# Shaping a nanobody against PhnH

The target is PhnH from Hyphomicrobiales, a protein of the phosphonate C-P lyase system.

Target sequence: MNIASPPSLAPRPAPGTVHADAQAFRGLLRALSRPGEIVALAGRAEPACPLPPAVAAIAHCLLDFDTPVWLDAVFRVAAVRRYLELACAAPLAEEPGAASFALIGGVDAMPPLEAFRPGEPNDPDRSATLVLCVASLVGGSPVRLLGPGIKTSTTLSPEGLPAWFWPAWDRNSRSFPLGVDILVTDGACVVGLPRTTRRS

Starting nanobody: QVQLQESGGGLVQAGGSLRLSCAASGSTFSIFSMGWYRQAPGKQRELVAVIYSRFKFYADSVKGRFTISRDNAKNTVYLQMDSLRPEDTAVYYCNALVISDGPEDYWGQGTQVTVSS

The predicted pose of the binder on its target:
């Protein structure tokens, strides 16, 4: 898109409009580089968007024609499929094992982490990134996290993850350099769980 | 410590191309992401492009014209800038986000890009 205007005609952009995607992307880098920290994303609050604002922001920052997206039953609806194909150019994956991304709105029924791509020994970056929607990033059972980007330790207490989640995460983090990366969101904020982050 | 060395800036006519390079040295092992920012006179430094893992992000003003790429073996990031416009005139800074205890930004010295009409 040839969007740059001649400087003599360009008005000063309104705060948060022209730079919203850059702010959202920097927020995602912050969440992934500081695991366990709750980060508010500059959302894409579009009236017709079928995704929660933070999920839409993640999709716009990370998805393209090269990133097949698997949708759980909550998101596997016509409006979301059309939105991702038209707005993000993202193809849909029919199975978790074929996906670069997964959007998961109903975490109590999510596939096991092992169903998704853990990456390959010669290209660990081909692993899947999972976006898990929870009711709240606070108020649940606390877990203590360690790893790169965490100074000593940090505590996260998301509500609604299935009981098997943290044991499965322990297995995922032990598979380093392979494994999935996870973004947990309440629809407005996000927390990063890269595969290097361990539960203590 | 990480040191960043940019190269490839210069003067070019509108519609032309330049390729910026940024070589990282030192404790490059801990680099989480690399990217390019730019600062025009009298303006704030703004994000141009970032590469993290296999993900690439571009500012709207440069999408379709600029391409970021990385050579992990050389710890070098590149910015291919095509269809340059006078408004792309700026000092371009290489950035590396480095993680040890916590994330820390490292910056190059900057390389001037000037696009004449």
């Amino acid at each position: 898109m040839n969007i740059a205007s001649p400087p003599s005609l360009a008005p000063r952009p309104a705060p948060g409009t022209v730079h919203a995607d850059a702010q959202a992307f920097r927020g995602l880098l912050r969440a992934l580089s500081r695991p366990g920290e709750i980060v508010a994303l500059a959302g894409r609050a579009e009236p017709a968007c079928p995704l929660p604002p933070a999920v839409a922001a993640i999709a716009h920052c990370l998805l393209d024609f090269d990133t097949p997206v698997w949708l759980d039953a909550v998101f596997r609806v016509a409006a979301v499929r059309r939105y991702l194909e038209l707005a993000c150019a993202a193809p849909l994956a029919e199975e978790p094992g074929a996906a670069s991304f997964a959007l998961i709105g109903g975490v109590d029924a999510m596939p096991p982490l092992e169903a998704f791509r853990p990456g390959e020994p010669n290209d660990p970056d081909r692993s899947a990134t999972l976006v898990l929607c929870v009711a709240s990033l606070v108020g649940g059972s606390p877990v203590r996290l360690l790893g790169p980007g965490i100074k000593t330790s940090t505590t996260l207490s998301p509500e609604g993850l299935p009981a098997w989640f943290w044991p499965a995460w322990d297995r995922n983090s032990r598979s380093f350099p392979l494994g999935v990366d996870i973004l947990v969101t309440d629809g407005a904020c996000v927390v990063g769980l890269p595969r290097t982050t361990r539960r203590s | 410590q990480v040191q960043l060395q940019e190269s490839g800036g210069g003067l070019v006519q509108a519609g032309g191309s330049l390729r910026l390079s940024c070589a990282a040295s030192g404790s490059t092992f801990s680099i989480f992401s690399m990217g390019w920012y730019r600062q025009a006179p009298g303006k704030q430094r703004e994000l141009v492009a970032v590469i993290y893992s296999r993900f690439k992000f571009y500012a709207d003003s440069v999408k379709g014209r600029f391409t970021i790429s990385r050579d992990n073996a050389k710890n070098t990031v590149y910015l291919q800038m095509d269809s340059l416009r006078p408004e792309d005139t700026a000092v371009y800074y290489c950035n590396a986000l480095v993680i040890s205890d916590g994330p820390e930004d490292y910056w190059g010295q900057g390389t001037q890009v000037t696009v004449s009409s």

The site combines a helical face, including target Phe25, Leu29, Leu32 and Ser33, with loops around target Asp125 and Gly149. All structures and binding effects here are computed, not measured. Nanobody numbering is sequential, and every swap is in the binder.

## CDR2 and CDR3 at the target's loops

The first trial is Ser53→Gln in CDR2, where serine hydrogen-bonds to target Asp125. Carrying it, the binder probably binds no differently from the start, which remains the current lead. Glutamine rests against Asp125 without the hydrogen bond, apparently an even trade.

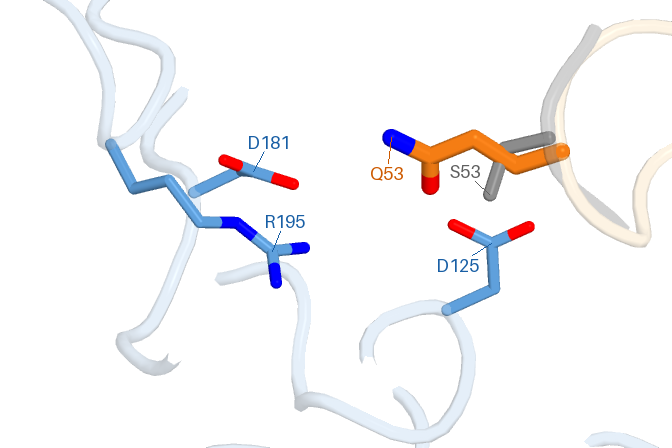
Ser53→Gln near target Asp125, Asp181 and Arg195, with the old side chain gray, the new orange and target residues blue. Here and below, any dashes link polar atoms that lie close in one sampled model; the discussion ignores those that don't recur across predictions.

Next come Ile99→Val and Asp105→Glu in CDR3. Ile99 touches target Ser33 and Pro148; Asp105 has no lasting partner. Once both are made, the binder is predicted to grip more tightly, and becomes the current lead. Valine keeps the same neighbors and glutamate finds none, leaving the gain unexplained.

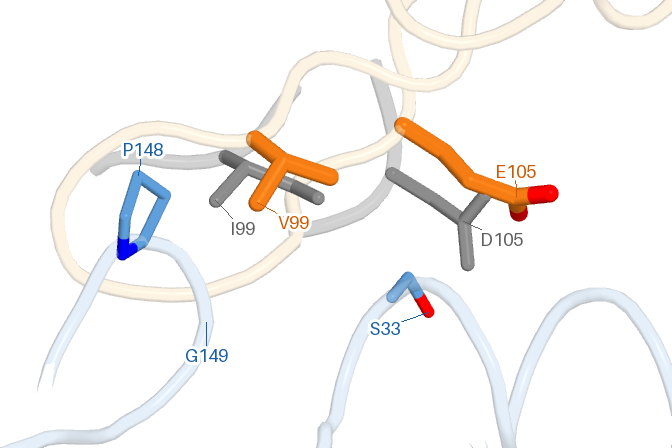
Ile99→Val and Asp105→Glu, with target Ser33, Pro148 and Gly149.

## The helical face

Phe32→Glu (CDR1), Phe57→Lys (CDR2) and Pro103→Tyr (CDR3) arrive together. Phe32 lies against target Leu32 and Ser33, Phe57 against target Asp21, Ala22 and Phe25, and Pro103 against target Ser33 and Arg34. Adding them should make binding far weaker. No reliable pose emerges; burying charges against nonpolar surface is a plausible cause.

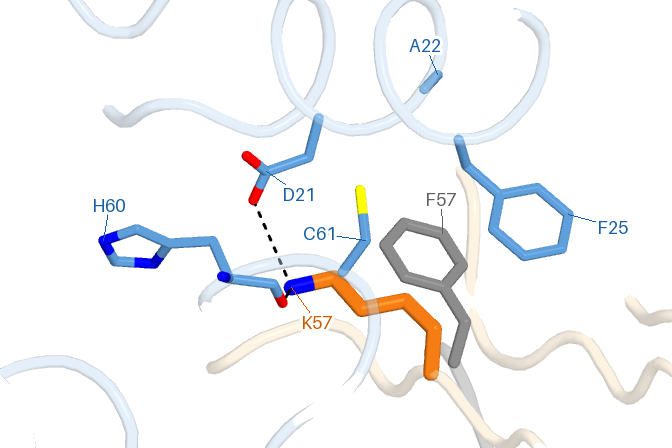
Phe57→Lys, with target Asp21, Ala22, Phe25, His60 and Cys61.

Phe32→Leu alone replaces the ring beside target Leu32 and Ser33. With it in place, predicted binding rises sharply, making this the current lead. Leucine keeps those contacts, and binder Leu97 now reaches target Leu29. A smaller hydrophobic side chain probably lets the surfaces settle together.

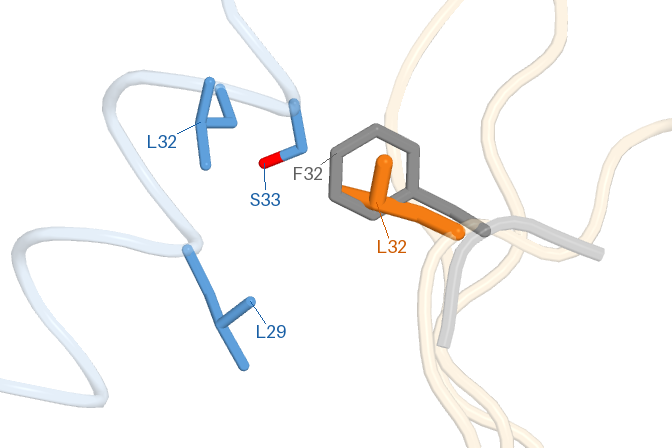
Phe32→Leu beside target Leu29, Leu32 and Ser33.

## CDR2 and the acidic patch

Ser53→Lys is paired with Ser100→Arg. Ser53 now only grazes target Asp125, while binder Ser100 bonds backbone to backbone with target Gly149. The variant keeps its predicted affinity, and the current lead stands. The pose shifts and Arg100 retains the backbone bond. Lys53 forms a salt bridge with target Asp181 and hydrogen bonds with target Ser127 and Thr129, but nearby target Arg195 or the accompanying swap may offset them.

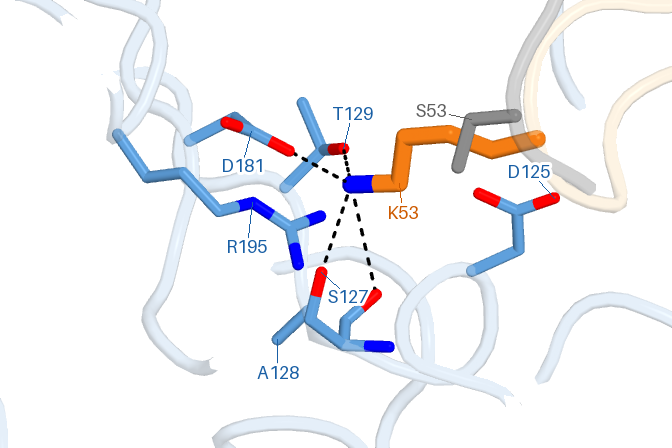
Ser53→Lys among target Asp125, Ser127, Thr129, Asp181 and Arg195.

Ser53→Lys returns with Arg54→Ile. Ser53 brushes target Asp125; Arg54 hydrogen-bonds to target Ser100 and the Asp66 backbone, close to target Arg117 and Arg126. Taken together, the swaps appear to favor binding in the model, and both join the current lead. Lys53 makes the same polar links, and Ile54 leans on Arg126. Removing a positive charge from these positive surroundings may let the lysine pay off.

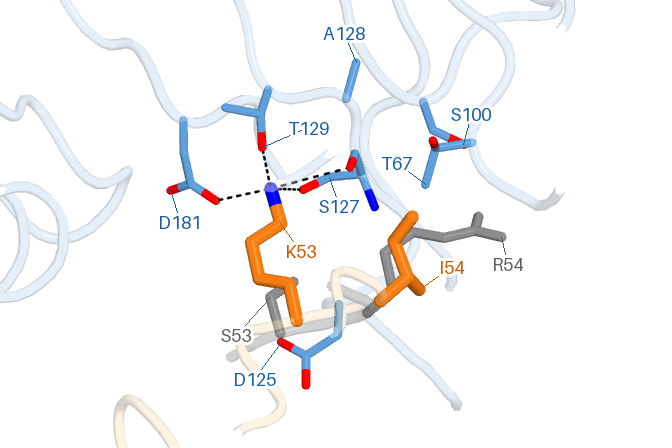
Ser53→Lys and Arg54→Ile, with target Thr67, Ser100, Asp125, Ser127 and Asp181.

Lys53→His and Leu97→Gly alter the residue bridging to target Asp181 and the CDR3 side chain on target Leu29. Carrying both, the binder is probably far weaker than the current lead. In a shifted pose, histidine hydrogen-bonds to target Asp125 and Asp181 without a salt bridge, and glycine has no steady contact. Either loss could be responsible.

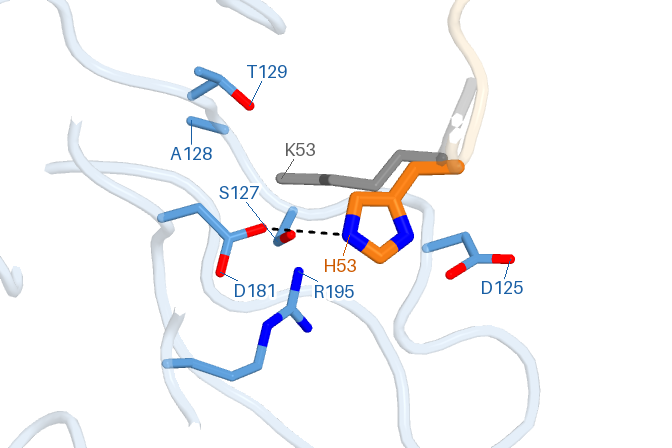
Lys53→His among target Asp125, Ser127, Thr129 and Asp181.

Lys53→Ser changes only the residue linking target Ser127, Thr129 and Asp181. Once it is made, the binder is expected to grip much more loosely. Serine reaches only the target Asp125 backbone. Alongside Ile54, then, lysine's length and charge seem important, and Ile54 alone does not account for the earlier gain.

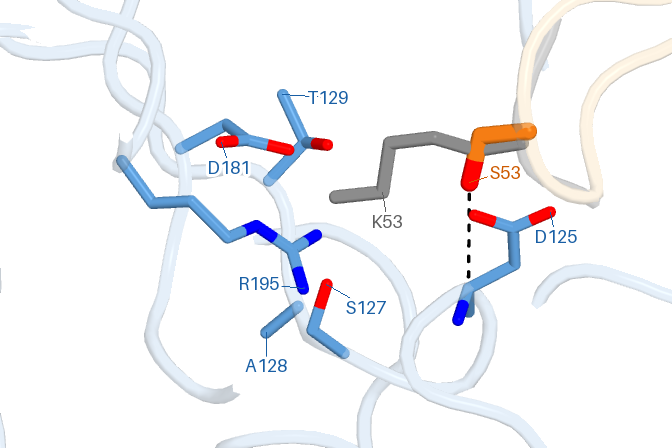
Lys53→Ser among target Asp125, Ser127, Thr129 and Asp181.

Ile54→Phe, Phe55→Ile and Phe57→Leu follow in CDR2. Ile54 touches target Arg126; Phe55 nestles among target Leu62, Thr67, Phe101 and Thr129; Phe57 spans target Asp21, Ala22, Phe25 and Cys61. Adding these swaps should weaken binding greatly. The pose moves and Phe54 adds target Asp125, but Ile55 retains only Leu62 and Leu57 only Phe25. The branched side chains likely cover too little surface.

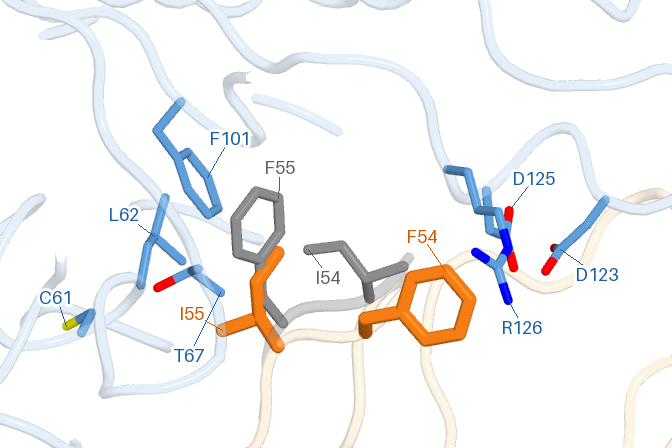
Ile54→Phe and Phe55→Ile, with target Leu62, Thr67, Phe101, Asp125 and Arg126.

## CDR1, CDR3 and the rim

Ser30→Gly in CDR1 accompanies Gly102→Glu and Pro103→Ala. Ser30 has no stable contact, Gly102 skims target Gly149, and Pro103 meets target Ser33 and Arg34. With all three in place, computed binding rises, and they enter the current lead. Gly30 stays free, Glu102 brushes target Gly149 and Lys151, and Ala103 keeps Ser33. Binder Phe29 gains target Phe176. Altered loop flexibility may help, though no single swap can be credited.

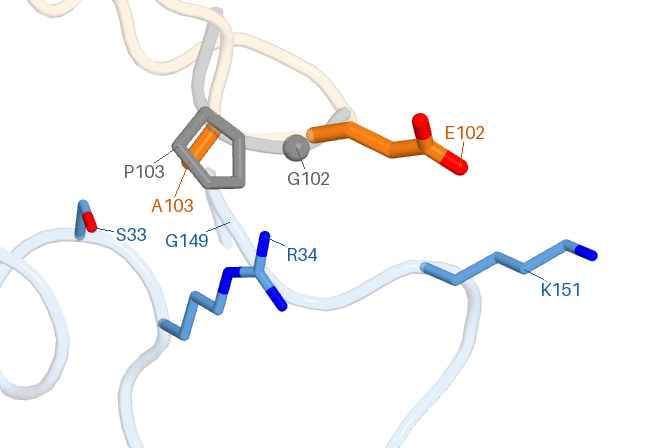
Pro103→Ala and Gly102→Glu, with target Ser33, Arg34, Gly149 and Lys151.

Val99→Thr comes with Asp101→Tyr. Val99 contacts target Ser33 and Pro148, and Asp101 shares a backbone bond with target Gly149. This variant loses predicted affinity. Both positions keep those contacts and tyrosine adds target Lys151, but binder Ser100 loses its bond to Gly149. That loss, or a hydroxyl against Pro148, may be the cost.

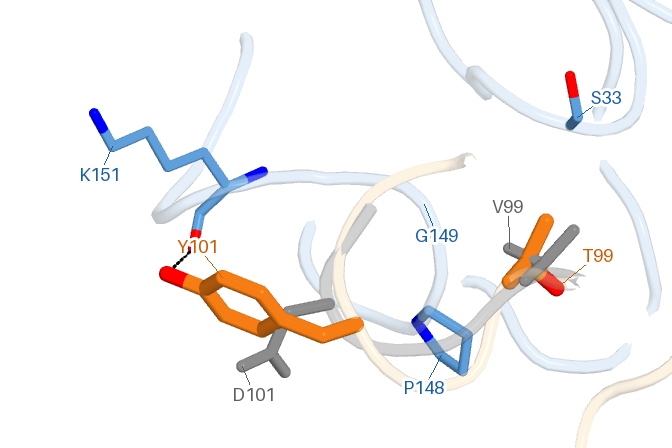
Val99→Thr and Asp101→Tyr, with target Ser33, Pro148, Gly149 and Lys151.

## The CDR2 aromatics and their neighbors

Phe57→Met and Val99→Thr replace the ring over target Phe25 and Cys61 and the valine beside target Pro148. Taken together, they appear to disfavor binding strongly in the model. Methionine loses Cys61 and threonine loses Pro148, so thinner packing at both places may add up.

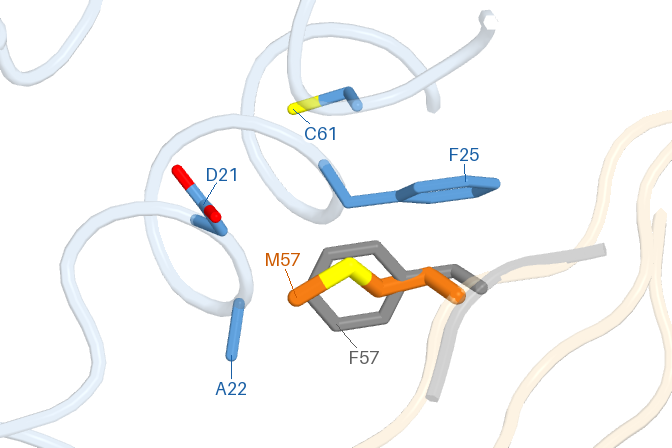
Phe57→Met near target Asp21, Ala22, Phe25 and Cys61.

Val50→Leu and Phe55→Tyr enlarge the CDR2 residues on target Phe25 and in the pocket by target Leu62 and Phe101. Carrying them, the binder is probably weaker than the current lead. Both keep their partners, and tyrosine hydrogen-bonds to target Thr129 and the Ser100 backbone, yet binder Phe57 loses target Cys61. Crowding or the cost of burying a hydroxyl could outweigh the new bonds.

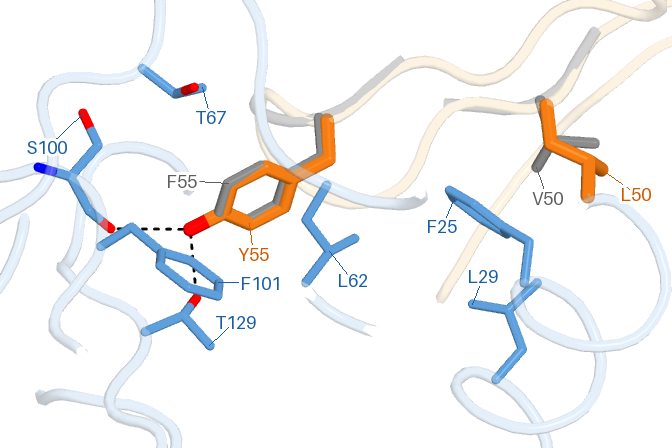
Phe55→Tyr and Val50→Leu, with target Phe25, Leu62, Ser100, Phe101 and Thr129.

Phe55→Leu and Leu97→His change the ring in that pocket and the leucine on target Leu29 and Ser33. Once they are made, the predicted grip is far looser. Leu55 touches only target Thr67, and His97 only Leu29. Lost hydrophobic packing seems to outweigh a new salt bridge from binder Glu104 to target Arg30.

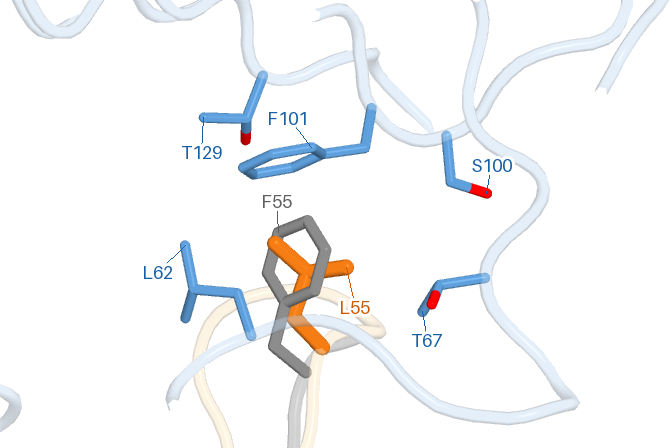
Phe55→Leu among target Leu62, Thr67, Ser100, Phe101 and Thr129.

Phe57→Gly removes the side chain covering target Asp21, Ala22, Phe25 and Cys61. This swap should make binding weaker. Glycine hardly reaches Phe25, while binder Leu47 and Tyr52 pick up Ala22 and Phe25, perhaps partly making up for the ring.

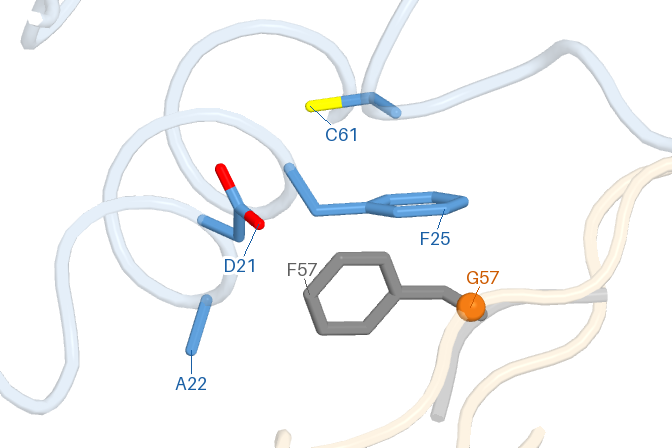
Phe57→Gly near target Asp21, Ala22, Phe25 and Cys61.

Leu32→Phe, Tyr52→Leu and Phe55→Leu are tried together. Binder Leu32 meets target Leu32 and Ser33, Tyr52 covers target Leu29 and Leu32, and Phe55 occupies its pocket. With these in place, modelled binding falls steeply. The pose shifts: Phe32 keeps its partners, Leu52 scarcely reaches its own, and Leu55 holds only target Phe101. Restoring the bulkier residue at 32 probably compounds the loss of both CDR2 rings.

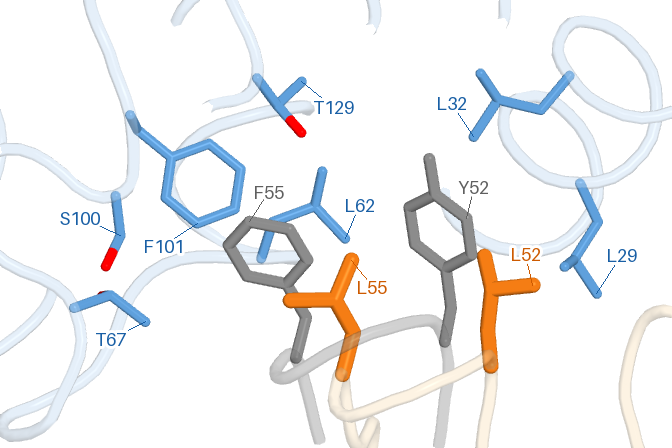
Phe55→Leu and Tyr52→Leu, with target Leu29, Leu32, Leu62, Thr67 and Phe101.

Tyr52→His joins Val99→Ile and Ala103→Pro. Tyr52 rests on target Leu29 and Leu32, Val99 on target Ser33 and Pro148, and Ala103 on Ser33. The variant loses much of its predicted affinity. Ile99 keeps its partners and Pro103 regains target Arg34, but the pose moves and His52 makes only glancing contact. Histidine may be too small and polar here, though the CDR3 reversions could contribute.

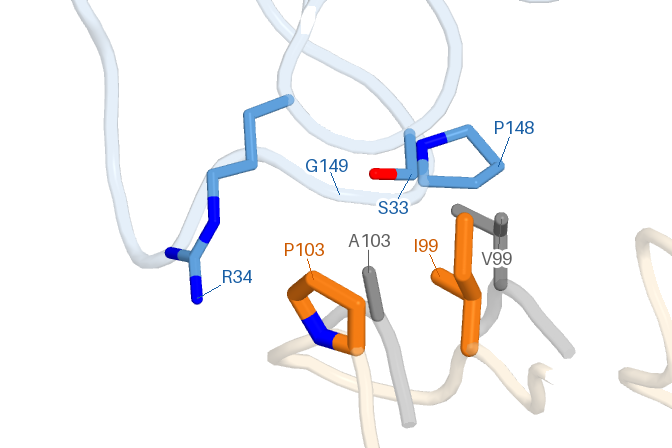
Val99→Ile and Ala103→Pro, with target Ser33, Arg34, Pro148 and Gly149.

## The whole interface

The best design overall carries Ser30→Gly, Phe32→Leu, Ser53→Lys, Arg54→Ile, Ile99→Val, Gly102→Glu, Pro103→Ala and Asp105→Glu. It is predicted to bind far better than the start, with a confidently modelled interface.

Final nanobody: QVQLQESGGGLVQAGGSLRLSCAASGSTFGILSMGWYRQAPGKQRELVAVIYKIFKFYADSVKGRFTISRDNAKNTVYLQMDSLRPEDTAVYYCNALVVSDEAEEYWGQGTQVTVSS

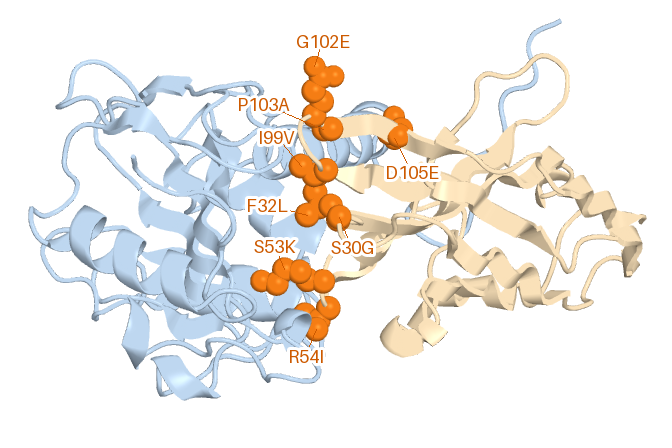
The final complex, with the target pale blue, the binder pale orange and side chains that differ from the start as orange spheres.

The predictions favor hydrophobic coverage of the target's helical face: leucine rather than phenylalanine at binder position 32, and phenylalanine at 57 over target Phe25. They also favor lysine at 53, reaching target Asp181, when paired with uncharged Ile54.

Evidence from combined swaps supports keeping binder Phe55 in the pocket by target Leu62 and Phe101, Tyr52 and Leu97 on target Leu29, Val99 against target Pro148, and the CDR3 backbone bonded to target Gly149. The predictions argue against shrinking the CDR2 rings, putting charged or polar groups at the nonpolar contacts, and assuming that extra hydrogen bonds will repay disturbed packing.